# Substitutions at the interface between a minibinder and YdcF

The target was protein YdcF from Colletotrichum, possibly a single domain of it. The site comprised several β-strands with their flanking helices and loops.

Target sequence: MPEARVLQMIAEKWFGIKAVNVGDPGAKILPHDVDKLLVVVEDQSTNCGANASESRKVLEACGVSSPRSIVVVQDPTMSRRTVATFRKTYADLSPRLVSWPTFTPRVALDLKFVTSNSSTESPIQQLQYADRRGVITHDEGLWGLTRFVDLIMGEIPRLRDDENGYGPKGKNFLVHVDIPQDVDNAWKFLDTVLEQQSRQR

The binder had 72 residues, forming two strands followed by two helices.

Starting sequence: MILLVSGPVVLAFGFLLGEAKTEEGFILWLIYAEEAGRRAERRPEFTPEERRAIRRFRRAIRRAIRRWRRRR

A model of the two together, with the target as the first chain:
């Protein structure tokens, strides 16, 4: 089941509002009061570039053709890439595009490994989530830390504007994104330490 | 993608953190999102109309959490 459909079911159950999905058989798109929340589901995309273009099609079908702002609410690992795809899709209108970080995970050394003399554990296994309130021990709704690191290590190669990335010189899913040098240096350092080759694909 | 339209502002929800495929997981995420939204309203990078959209979303989250608690 597409994630958008799961979110739609939860939103309808708990928000008490009717969502519009243009892909449903017999669905009708009616003008909506702009002063109320309109919930629209896009579930046709299968890749990063398609998410934004299909979203624009659905919004236009609902009478929302020229938003002034698009606030991207996305997994923090994918937020920069998602904004870049919307910037490409809406290049003609140039709405404000801004991300809203709903959760900003921090990573800390797992204290149980501070007293360990063993070096057999991988660097990733010695880490744990933390936030400003302290260590997060509930992993319900959060990626496992190994998966979180894998996602992060995959994002930077995708953002690079080269033949292997998603920018104009590669797959052309997004506009050019400048990657701060300190971020790219950190990625290269982590790549060396973690010995992970597959995340560049 | 879930698109929430509030006047001239679109809140575009992509993939959520983790695999929040249970009601409990999603409700926990909503609690975090409401808290983050409260802090976001004080941040300078958002315009007044964007803040209004965030406030409307936060109000909807609070209603959803109340409904969920009543049904438990």
């Amino acid at each position: 089941m597409p994630e958008a459909r799961v979110l739609q079911m939860i939103a309808e159950k708990w928000f008490g509002i009717k969502a519009v999905n243009v892909g449903d058989p017999g669905a009708k798109i009616l003008p909506h009061d702009v002063d109320k929340l309109l919930v629209v589901v896009e579930d046709q995309s299968t890749n990063c570039g398609a998410n934004a273009s299909e979203s624009r099609k659905v919004l236009e079908a609902c009478g929302v053709s020229s938003p002034r702002s698009i606030v991207v609410v996305q997994d923090p690992t994918m937020s920069r890439r998602t904004v870049a795809t919307f910037r490409k899709t809406y290049a003609d209108l140039s709405p404000r595009l801004v991300s809203w970080p709903t959760f900003t995970p921090r990573v800390a050394l797992d204290l149980k490994f501070v007293t360990s003399n063993s070096s057999t554990e991988s660097p990733i296994q010695q880490l744990q989530y933390a936030d400003r309130r302290g260590v997060i021990t509930h992993d319900e709704g959060l990626w496992g830390l190994t998966r979180f690191v894998d996602l992060i290590m995959g994002e930077i190669p995708r953002l690079r504007d080269d033949e292997n990335g998603y920018g104009p010189k590669g797959k052309n899913f997004l506009v050019h994104v400048d990657i701060p040098q300190d971020v790219d240096n950190a990625w290269k350092f982590l790549d060396t330490v973690l010995e992970q080759q597959s995340r560049q694909r | 993608m879930i698109l929430l339209v509030s006047g001239p502002v679109v809140l575009a929800f992509g993939f959520l953190l983790g695999e929040a495929k249970t009601e409990e997981g999603f409700i926990l995420w909503l609690i975090y999102a409401e808290e983050a939204g409260r802090r976001a309203e004080r941040r300078p990078e958002f315009t007044p109309e964007e803040r209004r959209a965030i406030r409307r979303f936060r109000r909807a989250i609070r209603r959803a959490i109340r409904r969920w608690r009543r049904r438990r």

All structures and outcomes here were computed, and none was measured. Each candidate was compared with the best design so far, called the parent sequence. Target residues are labelled as such; all others belong to the binder.

## The strands and peripheral contacts

M1F+L3F+P8F+R67L was predicted to be deleterious. In the first strand, Phe1 added contacts with target Asn51 and Thr82, and Phe3 with target Val40 and Phe86, while Phe8 preserved the proline's loop contacts. In the second helix, Leu67 lost the arginine's hydrogen bond to the target Lys13 backbone and its contact with target Trp14. These losses may have outweighed the extra aromatic packing.

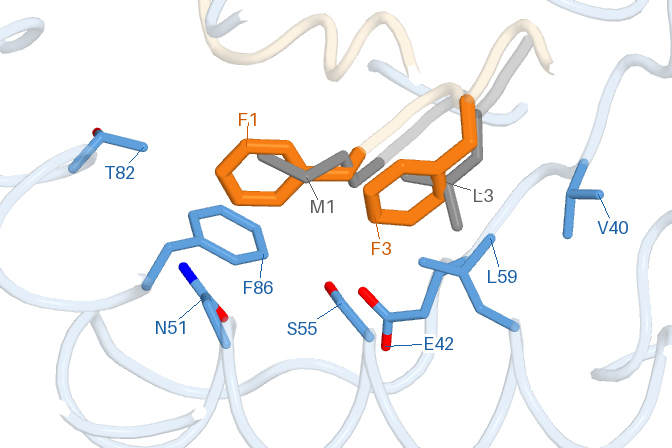
M1F and L3F, with old side chains in gray, new ones in orange and target residues, including Val40, Asn51 and Phe86, in blue. The close-ups each come from a single predicted structure, whose polar contacts are dashed; some don't hold up in repeat predictions, and the text doesn't count them.

V5A+L17G+E45G+E50L was predicted to be neutral and was not retained. The smaller Ala5 and Gly17 gave up hydrophobic contacts, although Gly17 gained a backbone hydrogen bond to target Asp75. Gly45 kept its backbone bond to target Arg96. Leu50 removed the second helix's salt bridge to that arginine, suggesting that the bridge was dispensable in this combination.

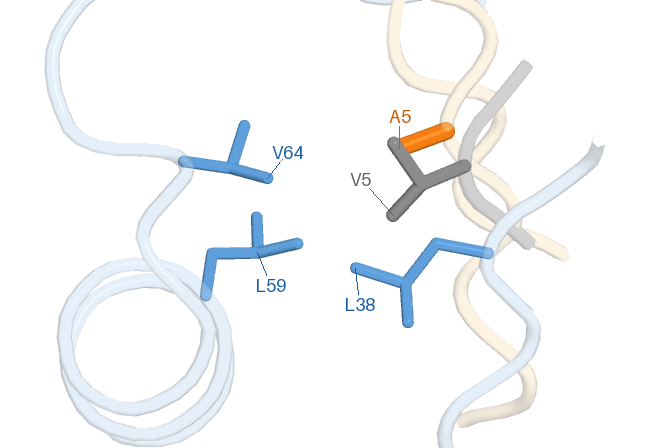
V5A beside target Leu38, Leu59 and Val64.

By the model, M1K+F15W+I54F+W68L was less likely to bind. Lys1 exchanged contact with target Phe86 for hydrogen bonds to target Asn51 and Ser55. In the loop after the second strand, Trp15 reached target Leu7 but lost backbone bonds to target Gln74 and Asp75. Either change could have offset the added contact between Phe54 and target Val71.

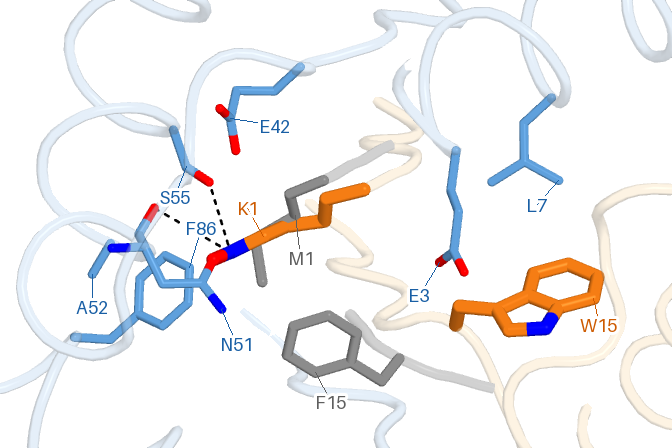
M1K and F15W with target Leu7, Asn51, Ser55 and Phe86.

E19M+E50K was expected to hurt severely. Loop residue Glu19 had rested against target Trp143, and Glu50 had paired with target Arg96. The candidate could not be placed reliably, so its contacts were unknown. Since an uncharged residue had been tolerated at position 50, repulsion between lysine and the target arginine was one plausible cause.

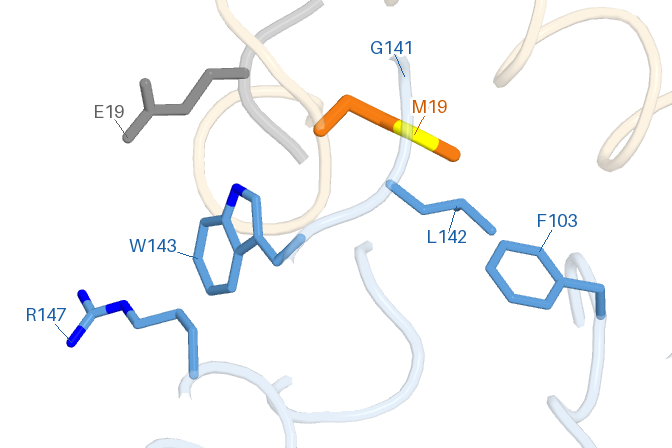
E19M with target Phe103, Trp143 and Arg147.

I2L+L4H+L16F+F46I was predicted to be beneficial and became the parent sequence. In the first strand, Leu2 picked up target Val39, which position 4 released on becoming histidine. Loop residue 16 moved from target Leu7 to target Met78 and Trp143, nonpolar partners suited to a phenyl ring. Ile46 only grazed target Val98. The new packing may have compensated for lost backbone bonds to target Val40 and Glu42, but no substitution could be credited alone.

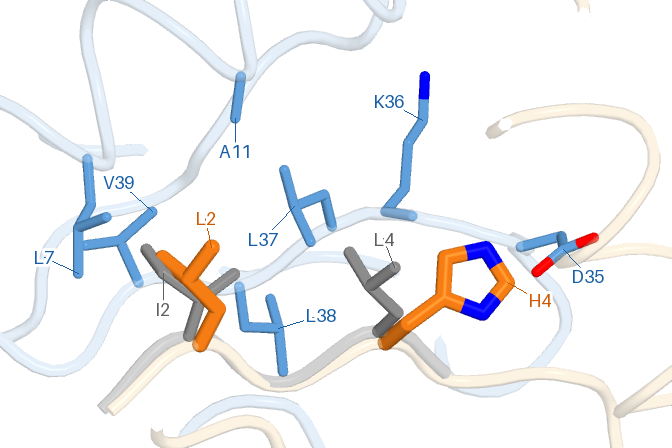
I2L and L4H near target Leu7, Leu37 and Val39.

## The second strand and first helix

V10W+A36I was much less likely to bind, by the model. Val10 had lain against target Leu59 while its backbone paired with target Ser69 and Val71. Trp10 kept these interactions and reached further, to target Val64, Ile70 and Tyr90, but Leu3 lost contact with target Ser55 and Val58. Ile36, like the alanine, touched target Thr102. The bulky indole may have crowded the neighbouring strand.

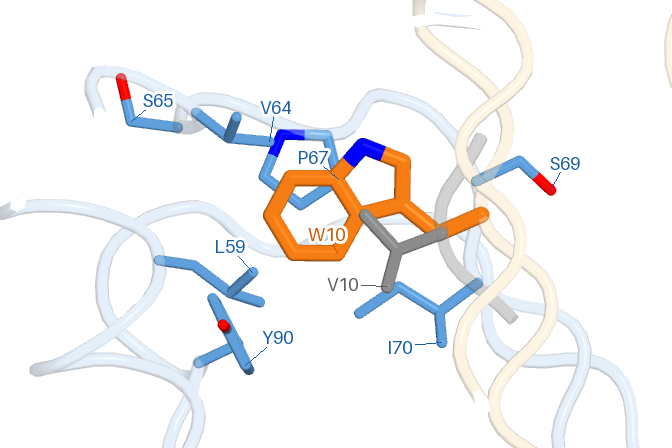
V10W among target Leu59, Val64, Ile70 and Tyr90.

A strongly deleterious effect was predicted for V10P+E49K. No dependable bound structure emerged, leaving two chemical inferences. Proline lacks the amide hydrogen used in strand pairing, and Lys49 put a positive charge where the second helix had formed a salt bridge with target Arg68.

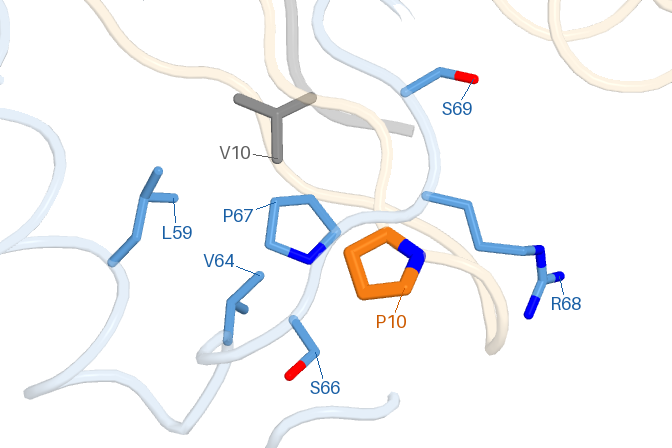
V10P, overlaid on the parent's pose, with target Leu59, Pro67 and Ser69.

E19R+W29Y was expected to help, and both substitutions were carried forward. Arg19 replaced a backbone bond to target Gly141 with a salt bridge to target Asp75 and packing against target Phe103. In the first helix, Tyr29 gave up the tryptophan's contact with target Val73, but hydrogen-bonded to target Thr102 and also met target Phe103. Both side chains appeared to suit this mixed polar and aromatic surface.

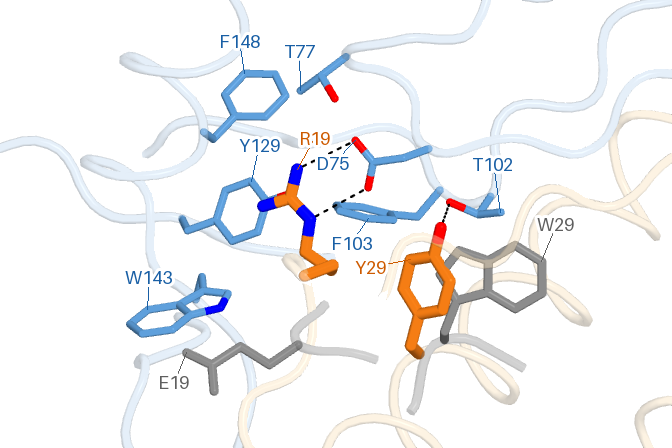
E19R and W29Y with target Asp75, Thr102 and Phe103.

L3F+S6N+A12L+E23D was about as likely to bind as the new parent sequence, by the model, and was set aside. Phe3 traded target Val58 for target Val40, and Leu12 added target Ile70 and Val72. Asp23 preserved the salt bridge to target Lys13, while Asn6 had no consistent partner. Larger strand side chains thus brought no evident net gain.

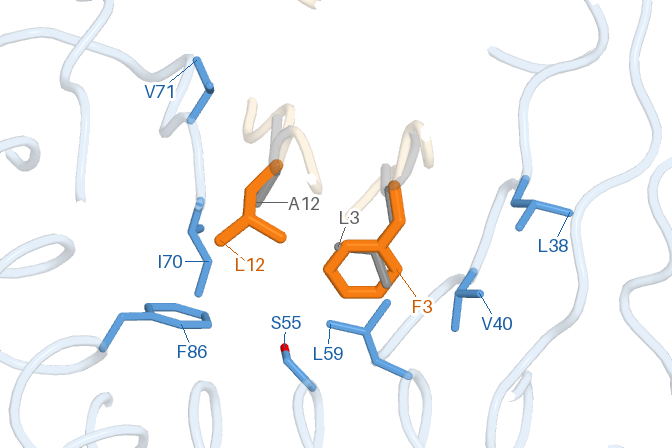
L3F and A12L with target Val40, Leu59, Ile70 and Phe86.

The prediction for L11H+A20E was neutral, leaving the parent sequence unchanged. His11 covered the same surface as leucine, target Val71, Val73 and Trp100, suggesting that this strand position could accept a more polar ring. Glu20 lost only a glancing loop contact with target Gly141.

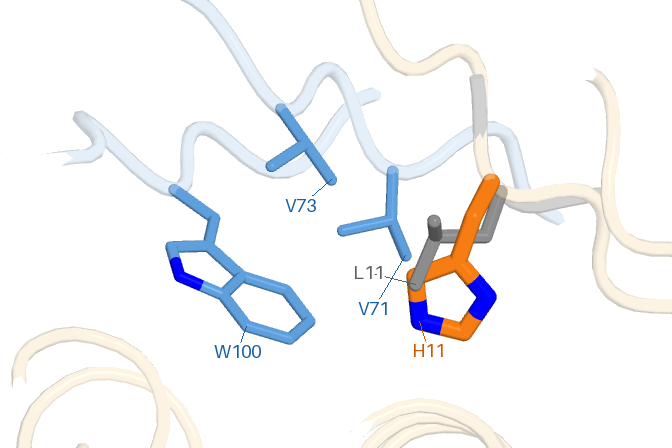
L11H against target Val71, Val73 and Trp100.

## The loops and flanking helices

F16N+R19T+G25S+I27M was expected neither to help nor to hurt, and was not kept. Of the phenylalanine's partners, Asn16 retained only target Met78, and Thr19 lost the bridge to target Asp75. In the first helix, Ser25 remained marginal while Met27 gained contact with target Trp14. Either that gain compensated, or the two loop side chains mattered less than their contacts implied.

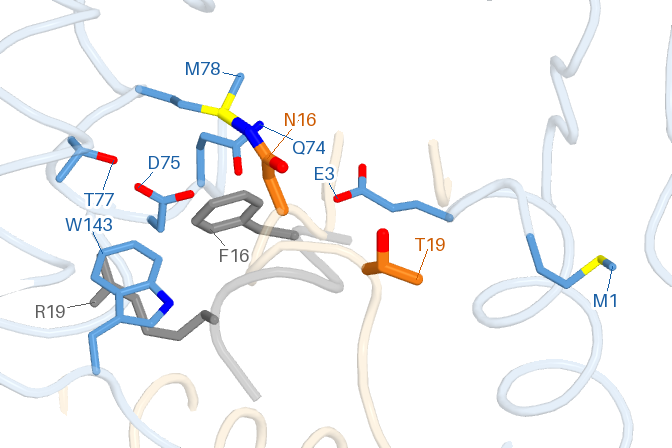
F16N and R19T near target Asp75, Met78 and Trp143.

M1Y+E45G+R58M+R71Q made binding less likely, by the model. Tyr1 added a backbone bond to target Val40 and contacts with target Asn51 and Thr82, while Gly45 and Met58 kept their predecessors' partners. Gln71 met target Trp14 but lost the hydrogen bond to the target Lys13 backbone. The contacts did not clearly explain the decline, though every candidate replacing Met1 had fared worse.

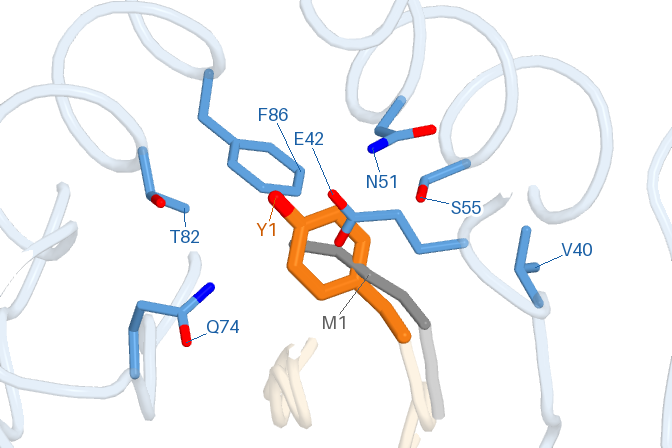
M1Y with target Val40, Asn51, Thr82 and Phe86.

P8E+A12L+Y32E+E50D was predicted to be strongly deleterious. In the first helix, Tyr32 had hydrogen-bonded to target Asp131 and lain against target Phe103, Ile136 and Leu142. Glu32 kept only the phenylalanine contact and brought a negative charge close to the aspartate. This probably outweighed new salt bridges from Glu32 to target Arg133 and from Glu8 to target Arg68. Asp50 still paired with target Arg96, and Leu12 had been tolerated earlier.

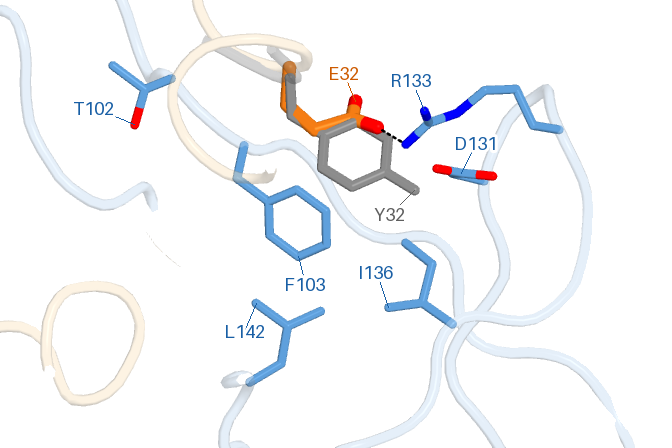
Y32E among target Phe103, Asp131, Arg133 and Ile136.

## Side chains along the strands

By the model, V5T+V10S+A20Q+E23L was far less likely to bind. Thr5 lost target Val64, and Ser10 lost both its packing against target Leu59 and Pro67 and its backbone pairing. Leu23 gave up the salt bridge to target Lys13, while Gln20 stayed peripheral. Polar side chains probably suited the hydrophobic surface beside the strands poorly, although their effect was not isolated.

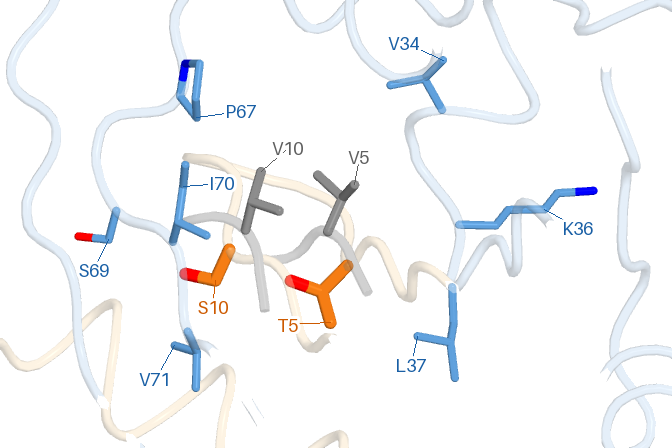
V10S and V5T with target Leu37, Pro67, Ser69 and Val71.

L2R+F16M+L17I+E49T was expected to hurt greatly. Arg2 lost the leucine's contact with target Phe15 and introduced a charge near target Val39 and Val41. Thr49 abolished the bridge to target Arg68. These seemed likelier causes than Met16 and Ile17, which remained hydrophobic and still touched the target.

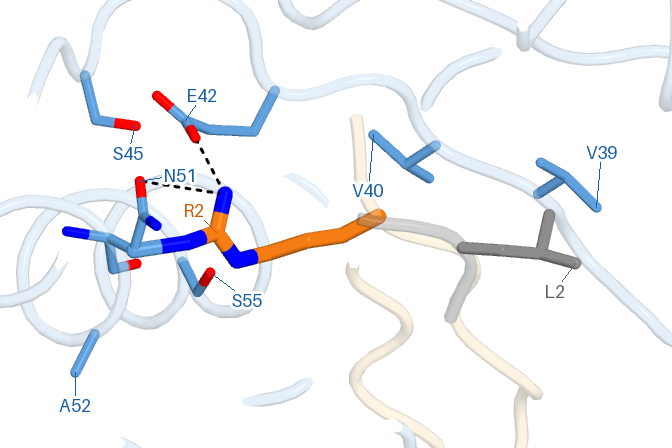
L2R near target Val39, Val40 and Glu42.

L11I+I61G was predicted to be neutral, so the parent sequence stood. Ile11 kept target Val71 but lost target Val73 and Trp100, and Gly61 in the second helix also withdrew from that tryptophan. Other helix residues covered the same ring, which may have made these contacts redundant.

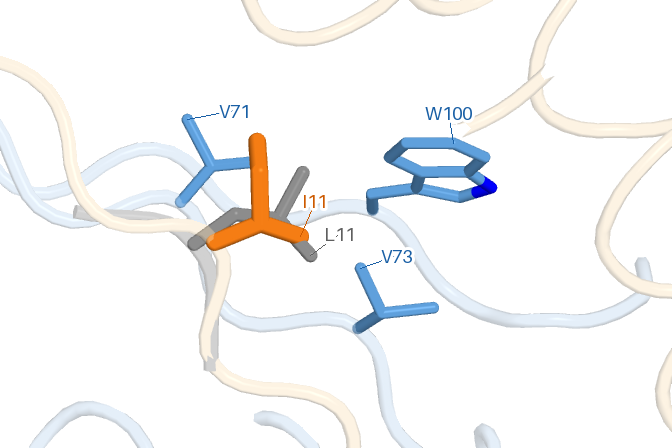
L11I beside target Val71, Val73 and Trp100.

## The whole interface

The best design carried I2L+L4H+L16F+E19R+W29Y+F46I. By the model, it was far more likely to bind than the starting sequence, and its interface was predicted with confidence.

Final sequence: MLLHVSGPVVLAFGFFLGRAKTEEGFILYLIYAEEAGRRAERRPEITPEERRAIRRFRRAIRRAIRRWRRRR

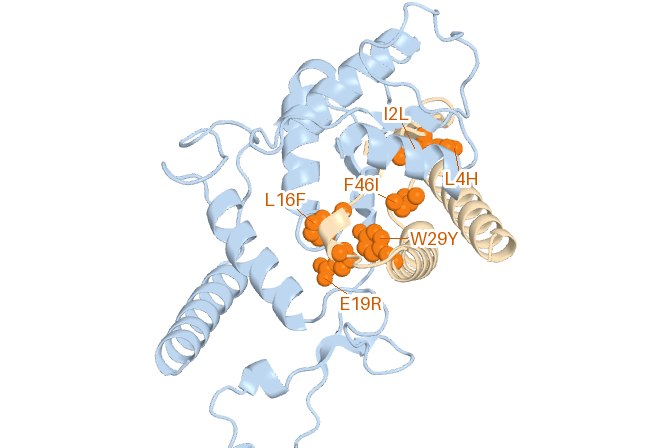
The final complex, with the target in pale blue, the binder in pale orange and side chains that differ from the start as orange spheres.

The predictions favored a binder strand paired through positions 10 to 14 with target Ser69, Val71 and Val73, surrounded by hydrophobic packing. Because substitutions always came in groups, individual preferences remained inferences. Position 10 appeared to need a compact, nonpolar, strand-forming residue such as valine: candidates with tryptophan, proline or serine all fared much worse. The first strand did best with methionine at position 1, against target Phe86, and an aliphatic residue at position 2.

Around this core, the predictions favored Tyr32 beside target Asp131, an acidic residue at position 49 facing target Arg68, and Tyr29 together with Arg19 near target Thr102 and Asp75. Positions 11 and 61 were tolerant, and even Phe16 and Arg19 were replaceable in one combination. The changes to avoid were like charges next to target Asp131, Arg68 or Arg96, a charge at position 2, and extra bulk at positions 1 and 10, where added contacts accompanied poorer predicted binding.